Minibinder design against the NosL copper chaperone

The target is the copper chaperone NosL from Pseudomonadota.

Target sequence: MRRALVAAALLSAFLLANCKKEQDAPPPAPYALTSEAIGRYCGMNVLEHPGPKGQIILDAQVPEPIWFSSARDALAFTMLPEEPKDIAAIYVSDMSKAPSWEKPGENNWIDARKAFYVIGSSLRGGMGAEEAVPFSTEEGARQFSTENGGRVVSFGQVPQDYVLGAGGVEPTTTSPIDAEEKVEGRDHG

Starting binder: MSRLTEEEIVEMYMLAEELERRAKEIERLRREKKEIKRRLKELAGGDSEERRELKRRLKEVEIKMYNESWAEILAKARYVQLLRKQ

Structure prediction before any mutation:
Amino acid sequence: MRRALVAAALLSAFLLANCKKEQDAPPPAPYALTSEAIGRYCGMNVLEHPGPKGQIILDAQVPEPIWFSSARDALAFTMLPEEPKDIAAIYVSDMSKAPSWEKPGENNWIDARKAFYVIGSSLRGGMGAEEAVPFSTEEGARQFSTENGGRVVSFGQVPQDYVLGAGGVEPTTTSPIDAEEKVEGRDHG
Amino acid sequence: MSRLTEEEIVEMYMLAEELERRAKEIERLRREKKEIKRRLKELAGGDSEERRELKRRLKEVEIKMYNESWAEILAKARYVQLLRKQ
């Protein structure tokens, strides 16, 4: 009788404390760029080309980020239906703090979801594609836009067709996301 | 019975051919990039017209590789979409 009541009380208290702590846990910290970082979509060393970089951490327990040669490529990861959607963190270079366009900094990261982006500017990513140039402040983004053209948007305002259609062969008119949704709605088996 | 239209079935075959073609081109470009980098290393310490031309070619090859990789990603996304509808 007494052992069952004590066990139940301890279990309840433990579960409540653990759930609350895990819900409040901060996202994993970003990793420094290394000379071995290979870009997810370009398949090349991200340091061989200038411009902002990106990293995605899928699981805080796995010490290997997914690297991106540009901020645009990191944003594309969030838009492509084949990519994992449950990510622990996404970071991009803070171009308000970068020493230069050629050298974005090895530890110069901001949360991509909280950054301001300049789209449609004259500066190209390291692979020659249009960029979504990230900044930690709206003021930094507006100063860049004044100097280089483009417009300032938040993370949620970066257009999908700007990211997936920029710098190359035009994508198909039907987005993979729309196709995924239609397929799921029809495959009720 | 497949839920694909005849046009969608044709599209799947065209995408499969495109995916194979783009993978081969990406590999060809990767080999060309490697050769250009090797030759540039051999010419290190000189500021010759050959070095400038090779650097220009390297940039062209890298841009082509990126464009081919993106087209492959989009073609694969469409191919998977049609597979799931089938």
């Amino acid at each position: 009788m007494r052992r069952a009541l004590v066990a139940a009380a301890l279990l309840s208290a433990f579960l409540l404390a653990n759930c609350k702590k895990e819900q409040d846990a901060p996202p994993p910290a970003p990793y420094a760029l290394t000379s071995e970082a290979i870009g997810r979509y370009c398949g090349m060393n991200v340091l061989e080309h200038p411009g902002p970089k990106g990293q995605i951490i899928l699981d805080a327990q796995v010490p290997e980020p997914i690297w991106f040669s540009s901020a645009r490529d990191a944003l594309a990861f969030t838009m492509l239906p084949e990519e994992p959607k449950d990510i622990a963190a996404i970071y991009v270079s803070d171009m308000s703090k970068a020493p230069s366009w050629e050298k974005p900094g090895e530890n110069n990261w901001i949360d991509a979801r909280k950054a301001f982006y300049v789209i449609g500017s004259s500066l190209r990513g390291g692979m020659g594609a249009e960029e979504a140039v990230p900044f930690s402040t709206e003021e930094g983004a507006r100063q860049f836009s004044t100097e280089n053209g483009g417009r300032v948007v938040s993370f949620g305002q970066v257009p999908q067709d700007y990211v997936l259609g920029a710098g190359g062969v035009e994508p198909t008119t039907t987005s993979p996301i729309d196709a995924e949704e239609k397929v799921e709605g029809r495959d009720h088996g | 019975m497949s839920r694909l239209t005849e046009e969608e079935i044709v599209e799947m075959y065209m995408l499969a051919e495109e995916l194979e073609r783009r993978a081969k081109e990406i590999e060809r470009l990767r080999r060309e990039k490697k050769e250009i980098k090797r030759r540039l290393k051999e010419l290190a310490g000189g500021d010759s017209e050959e070095r400038r031309e090779l650097k220009r070619r390297l940039k062209e090859v890298e841009i082509k590789m990126y464009n081919e990789s993106w087209a492959e990603i989009l073609a694969k996304a469409r191919y998977v979409q049609l597979l799931r509808k089938q």

All structures and binding outcomes here are computed estimates, and none has been measured.

Mutant 1. The sequence containing K37I is predicted to bind about as tightly as the starting binder. The pose shifts, but neither lysine nor isoleucine at this site in the binder's first helix keeps a steady hold on the target. The starting binder remains the working design.

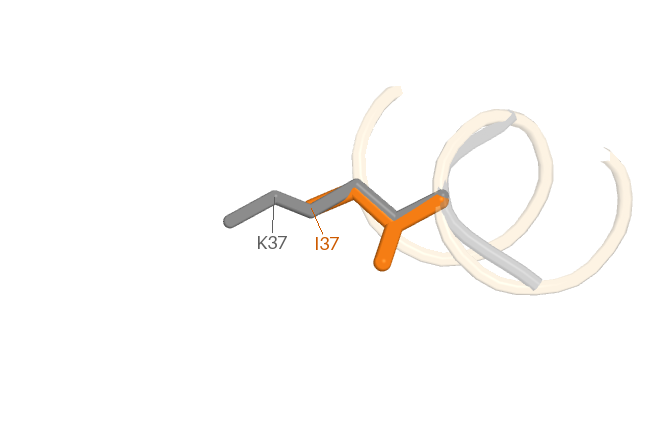
K37I, with the old binder laid onto the new pose, the old side chain gray and the new one orange; target residues, blue in the close-ups, are too distant to be drawn here. Throughout, dashed lines are the polar contacts of just the one model drawn; the text counts only contacts that most of the models share.

Mutant 2. W70M is expected to impair binding. In the binder's second helix, W70 lies against target Y41, A76 and L164, whereas the methionine version cannot be placed on the target with confidence. A thin, flexible chain is probably a poor substitute for a broad ring on this hydrophobic patch. W70 stays.

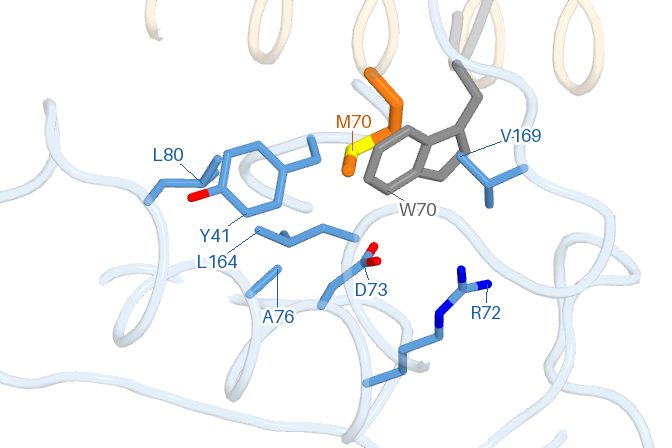
W70M, shown with target Y41, R72, D73, A76, L80, L164 and V169.

Mutant 3. R3W rates as a neutral change in the predictions. The position lies in a loop at the binder's N-terminus, and although the pose moves, neither side chain settles against the target. The swap is left out.

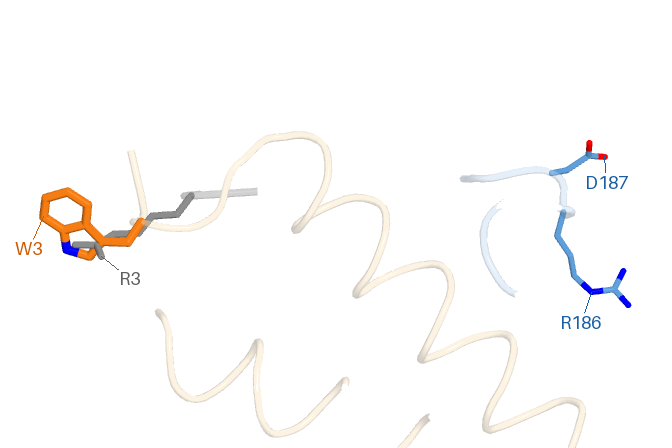
R3W, shown with target R186 and D187.

Mutant 4. K76Y makes the binder a tighter one than the working design, as modelled. The lysine, in the second helix, only grazes target E82 despite their opposite charges, while tyrosine rests against it. The pose also shifts, and binder R84 gains a hydrogen bond to the backbone of target P81. Closer packing along this target loop may account for the gain. K76Y enters the working design.

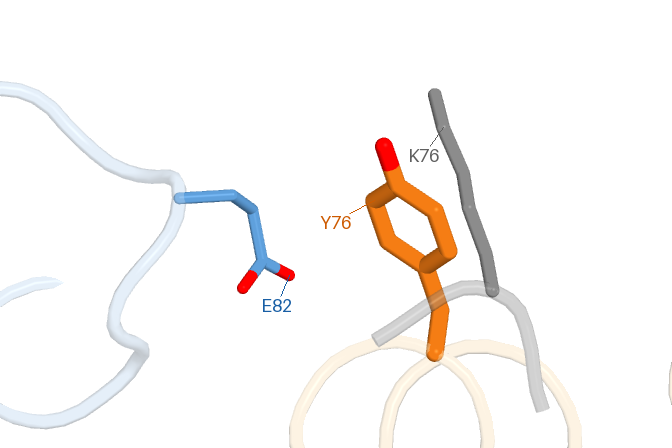
K76Y, shown with target E82.

Mutant 5. Following Y76V, the binder is expected to hold the target about as tightly as the working design does. Valine keeps the contact with target E82, which suggests that nonpolar packing is enough here, without a ring or a hydroxyl. Y76 is retained.

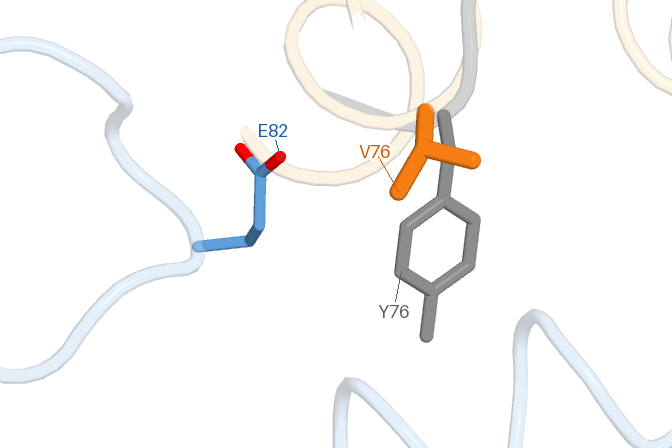
Y76V beside target E82, with the old binder laid onto the new pose.

Mutant 6. The sequence containing L74W is predicted to bind far more loosely. Binder L74, a helical turn beyond W70, sits against target L164; with tryptophan, no reliable binding arrangement emerges. The large, rigid side chain may not fit where the two leucines meet. L74 stays.

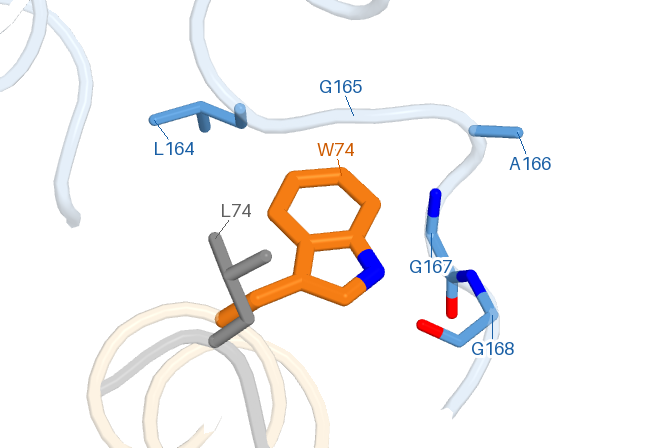
L74W laid onto the earlier design's pose, with target L164, G165, A166, G167 and G168.

Mutant 7. E18F is expected to weaken binding. Neither residue at this first-helix position has a lasting target contact. The pose shifts, giving binder K37 a salt bridge to target E48 and bringing binder M65 against target M44, but these gains do not explain the decline. The swap is dropped.

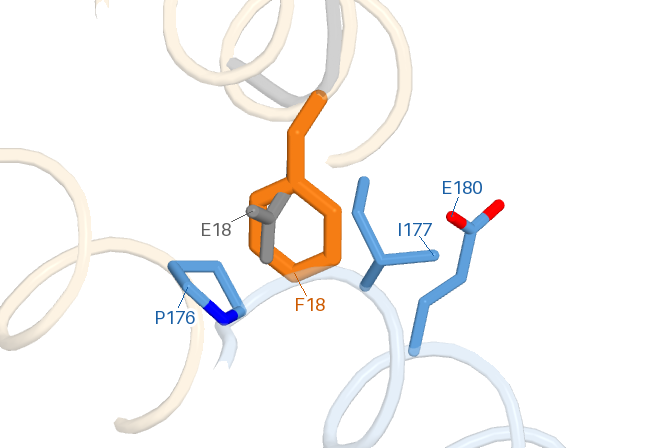
E18F near target P176, I177 and E180, with the old binder laid onto the new pose.

Mutant 8. K33R comes out as a much better binder in the predictions. The lysine, in the first helix, just brushes target M44; arginine lies against that methionine and forms a salt bridge with target E48. Its longer reach and flat, charged tip plausibly let it do both. Elsewhere, binder K37 also pairs with target E48, binder M65 meets target M44, and binder Y66 gains packing against target D73. K33R joins K76Y in the working design.

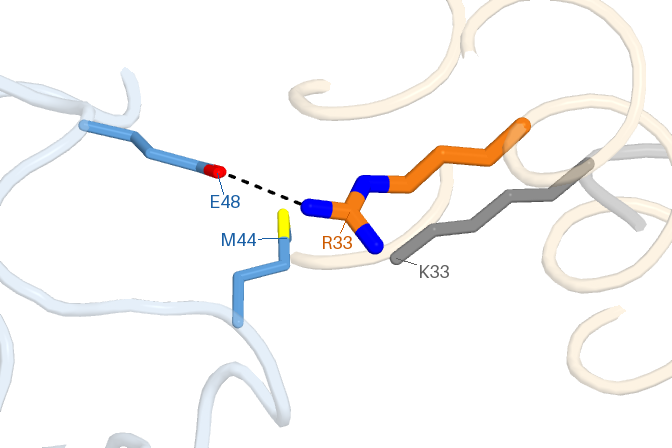
K33R, shown with target M44 and E48.

Mutant 9. W70Y makes the binder looser than the working design, as modelled. Tryptophan now covers target Y41, R72, A76 and L164. Tyrosine keeps R72 and A76 and hydrogen-bonds to the backbone of target V163, but gives up Y41 and L164, while binder R84 loses its bond to target P81. The new polar contact apparently does not repay these losses. W70 is kept.

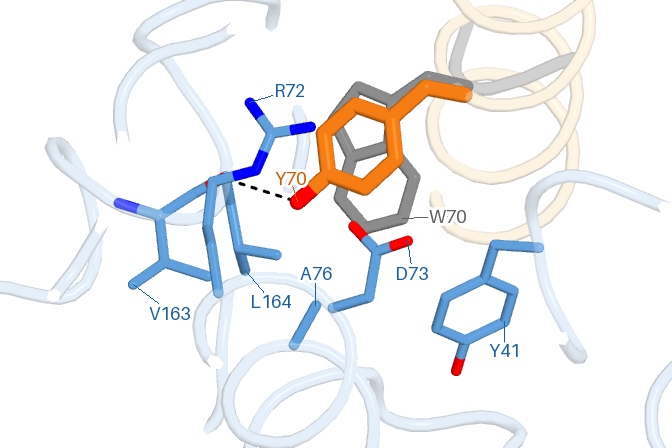
W70Y, shown with target Y41, R72, D73, A76, V163 and L164.

Mutant 10. Following I63A, predicted binding is essentially unchanged. This second-helix isoleucine only skims target M127, and alanine has no steady contact, so the lost touch seems to be worth little. The working design keeps I63.

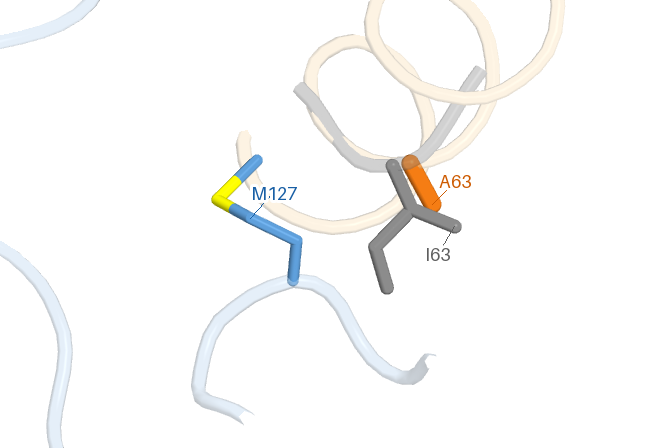
I63A, shown with target M127.

Mutant 11. The sequence containing L74F is predicted to bind much more weakly. Phenylalanine keeps target L164 and adds V169, and binder Y66 picks up target A129. However, binder W70, V80 and Q81 lose their packing against target R72, E82 and P81, respectively. Together with L74W, this suggests that a bulky ring here disturbs the seating of the second helix. L74 is retained.

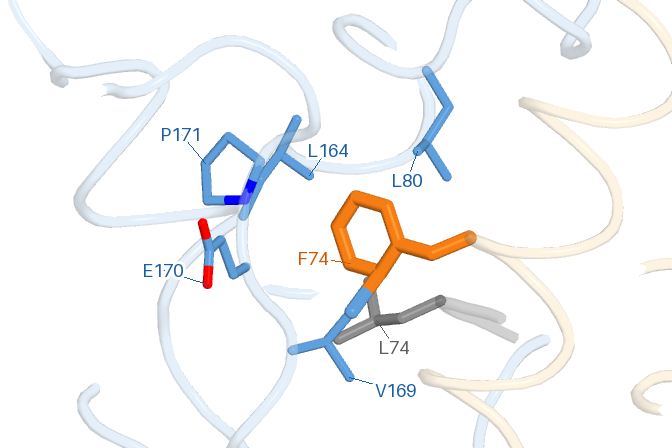
L74F, shown with target L80, L164, V169, E170 and P171.

Mutant 12. W70I is expected to impair binding severely. Isoleucine holds none of tryptophan's contacts with target Y41, R72, A76 and L164, and binder Q81 comes away from target P81. Being hydrophobic appears insufficient when the side chain is too short to span the patch. The swap is discarded.

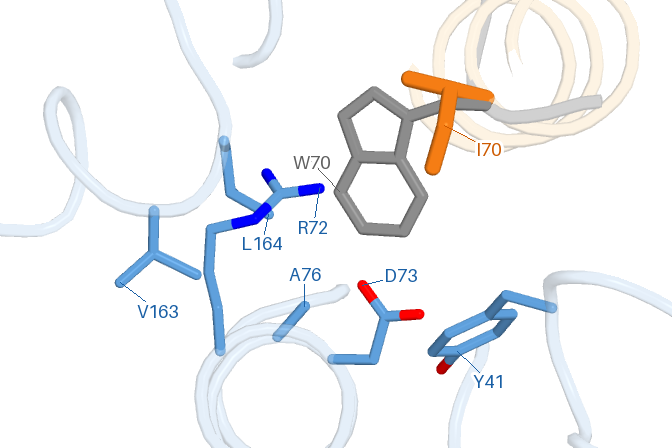
W70I, shown with target Y41, R72, D73, A76, V163 and L164.

Mutant 13. W70D rates as a far worse binder in the predictions, and its position on the target becomes uncertain. Aspartate removes the ring that covers target Y41, R72, A76 and L164. It would also put a negative charge on a largely nonpolar surface near target D73, a likely further cost. W70 stays.

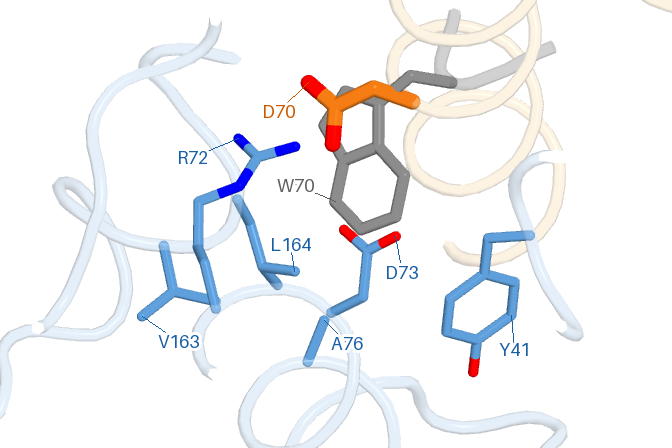
W70D laid onto the earlier design's pose, with target Y41, R72, D73, A76, V163 and L164.

Mutant 14. R78I leaves the binder neither tighter nor looser than the working design, as modelled. The arginine, late in the second helix, lightly touches target G168, V169 and E170, and isoleucine has no stable partner. These glancing contacts seem dispensable. R78 is retained.

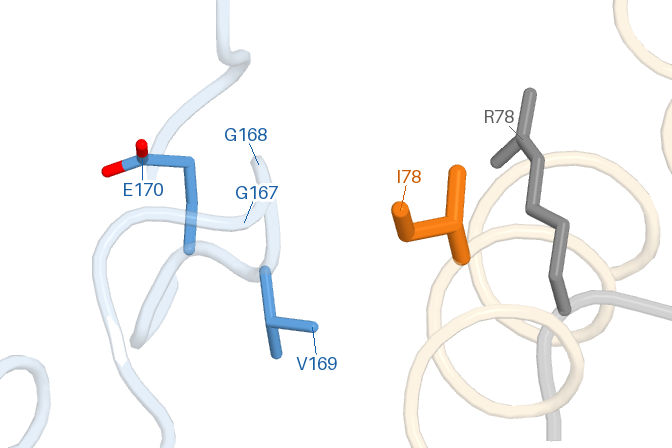
R78I, shown with target G167, G168, V169 and E170.

Mutant 15. Following Y76V, now in a binder that carries R33, binding is again expected to stay about the same. Valine and tyrosine both rest against target E82, supporting the view that the size of this side chain matters little. Y76 stays.

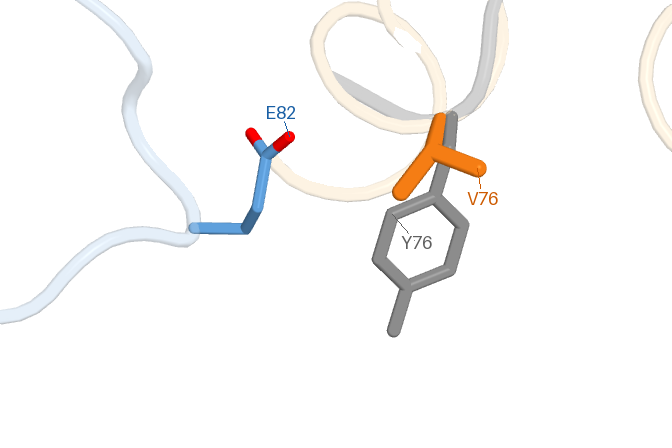
Y76V, shown with target E82.

Mutant 16. The sequence containing M65Q is predicted to bind more tightly. Both side chains lie against target M44 from the second helix, so the contacts do not explain the gain. Glutamine is similar in length, and its polar tip may better suit a partly exposed site. M65Q is added to the working design.

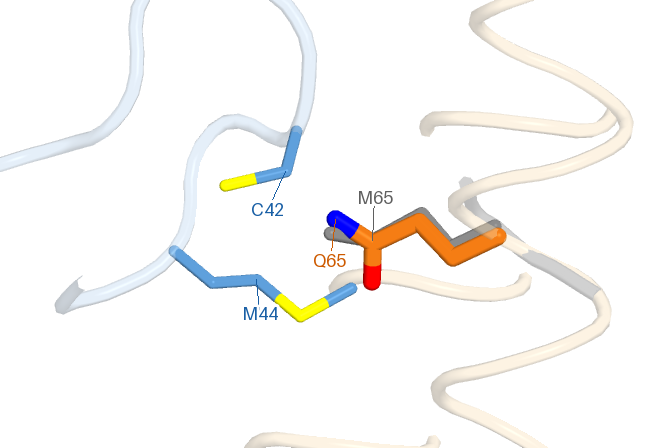
M65Q, shown with target C42 and M44.

Mutant 17. W70F is expected to make little difference to binding. Phenylalanine preserves tryptophan's contacts with target Y41, R72, A76 and L164. A nonpolar aromatic ring therefore seems sufficient, and the comparison points to the hydroxyl as tyrosine's liability. The working design keeps W70.

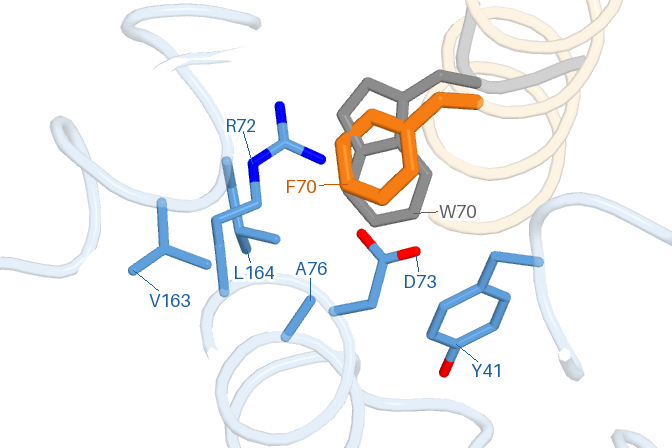
W70F with target Y41, R72, D73, A76, V163 and L164, the old binder laid onto the new pose.

The best design combines K33R+M65Q+K76Y. It is predicted to bind far better than the starting binder, and its interface is modelled with confidence.

Final binder: MSRLTEEEIVEMYMLAEELERRAKEIERLRRERKEIKRRLKELAGGDSEERRELKRRLKEVEIKQYNESWAEILAYARYVQLLRKQ

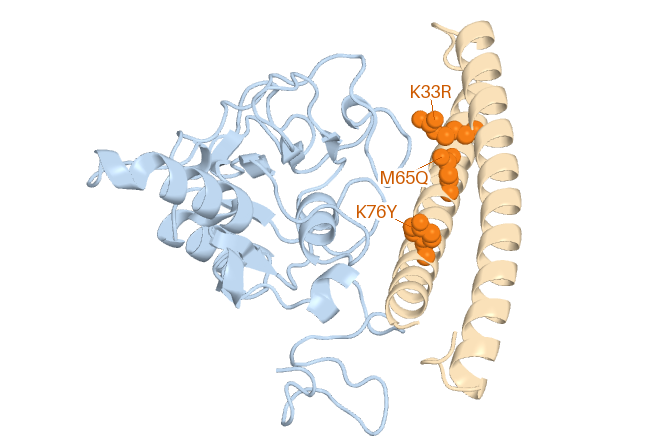
The final complex, with the target pale blue, the binder pale orange and the side chains that differ from the start as orange spheres.

The predictions favor a second helix anchored by tryptophan or phenylalanine at binder position 70, across target Y41, R72, A76 and L164, with leucine at 74 against target L164. Binder Y66 hydrogen-bonds to target R72 and D73 and touches C42 and M127, while binder I73 meets target Y41 and L80; neither binder residue is varied, so their importance is inferred from the structure.

Around target M44 and E48, the predictions favor arginine at binder position 33, supplying both packing and a salt bridge, and glutamine over methionine at 65. Binder K37 also pairs with target E48 in the final model, although its swap is neutral in the starting binder, which lacks that bridge. At binder position 76, tyrosine or valine suits target E82. Beyond it, binder A77, V80, Q81 and R84 line the target loop at P81 and E82, and binder Q81 and R78 reach target E170, the latter through a salt bridge of untested value.

Predicted binding is little affected by the swaps at binder positions 3, 63 and 78. The changes to avoid are methionine, isoleucine, aspartate or tyrosine at 70, aromatic bulk at 74, and phenylalanine at 18.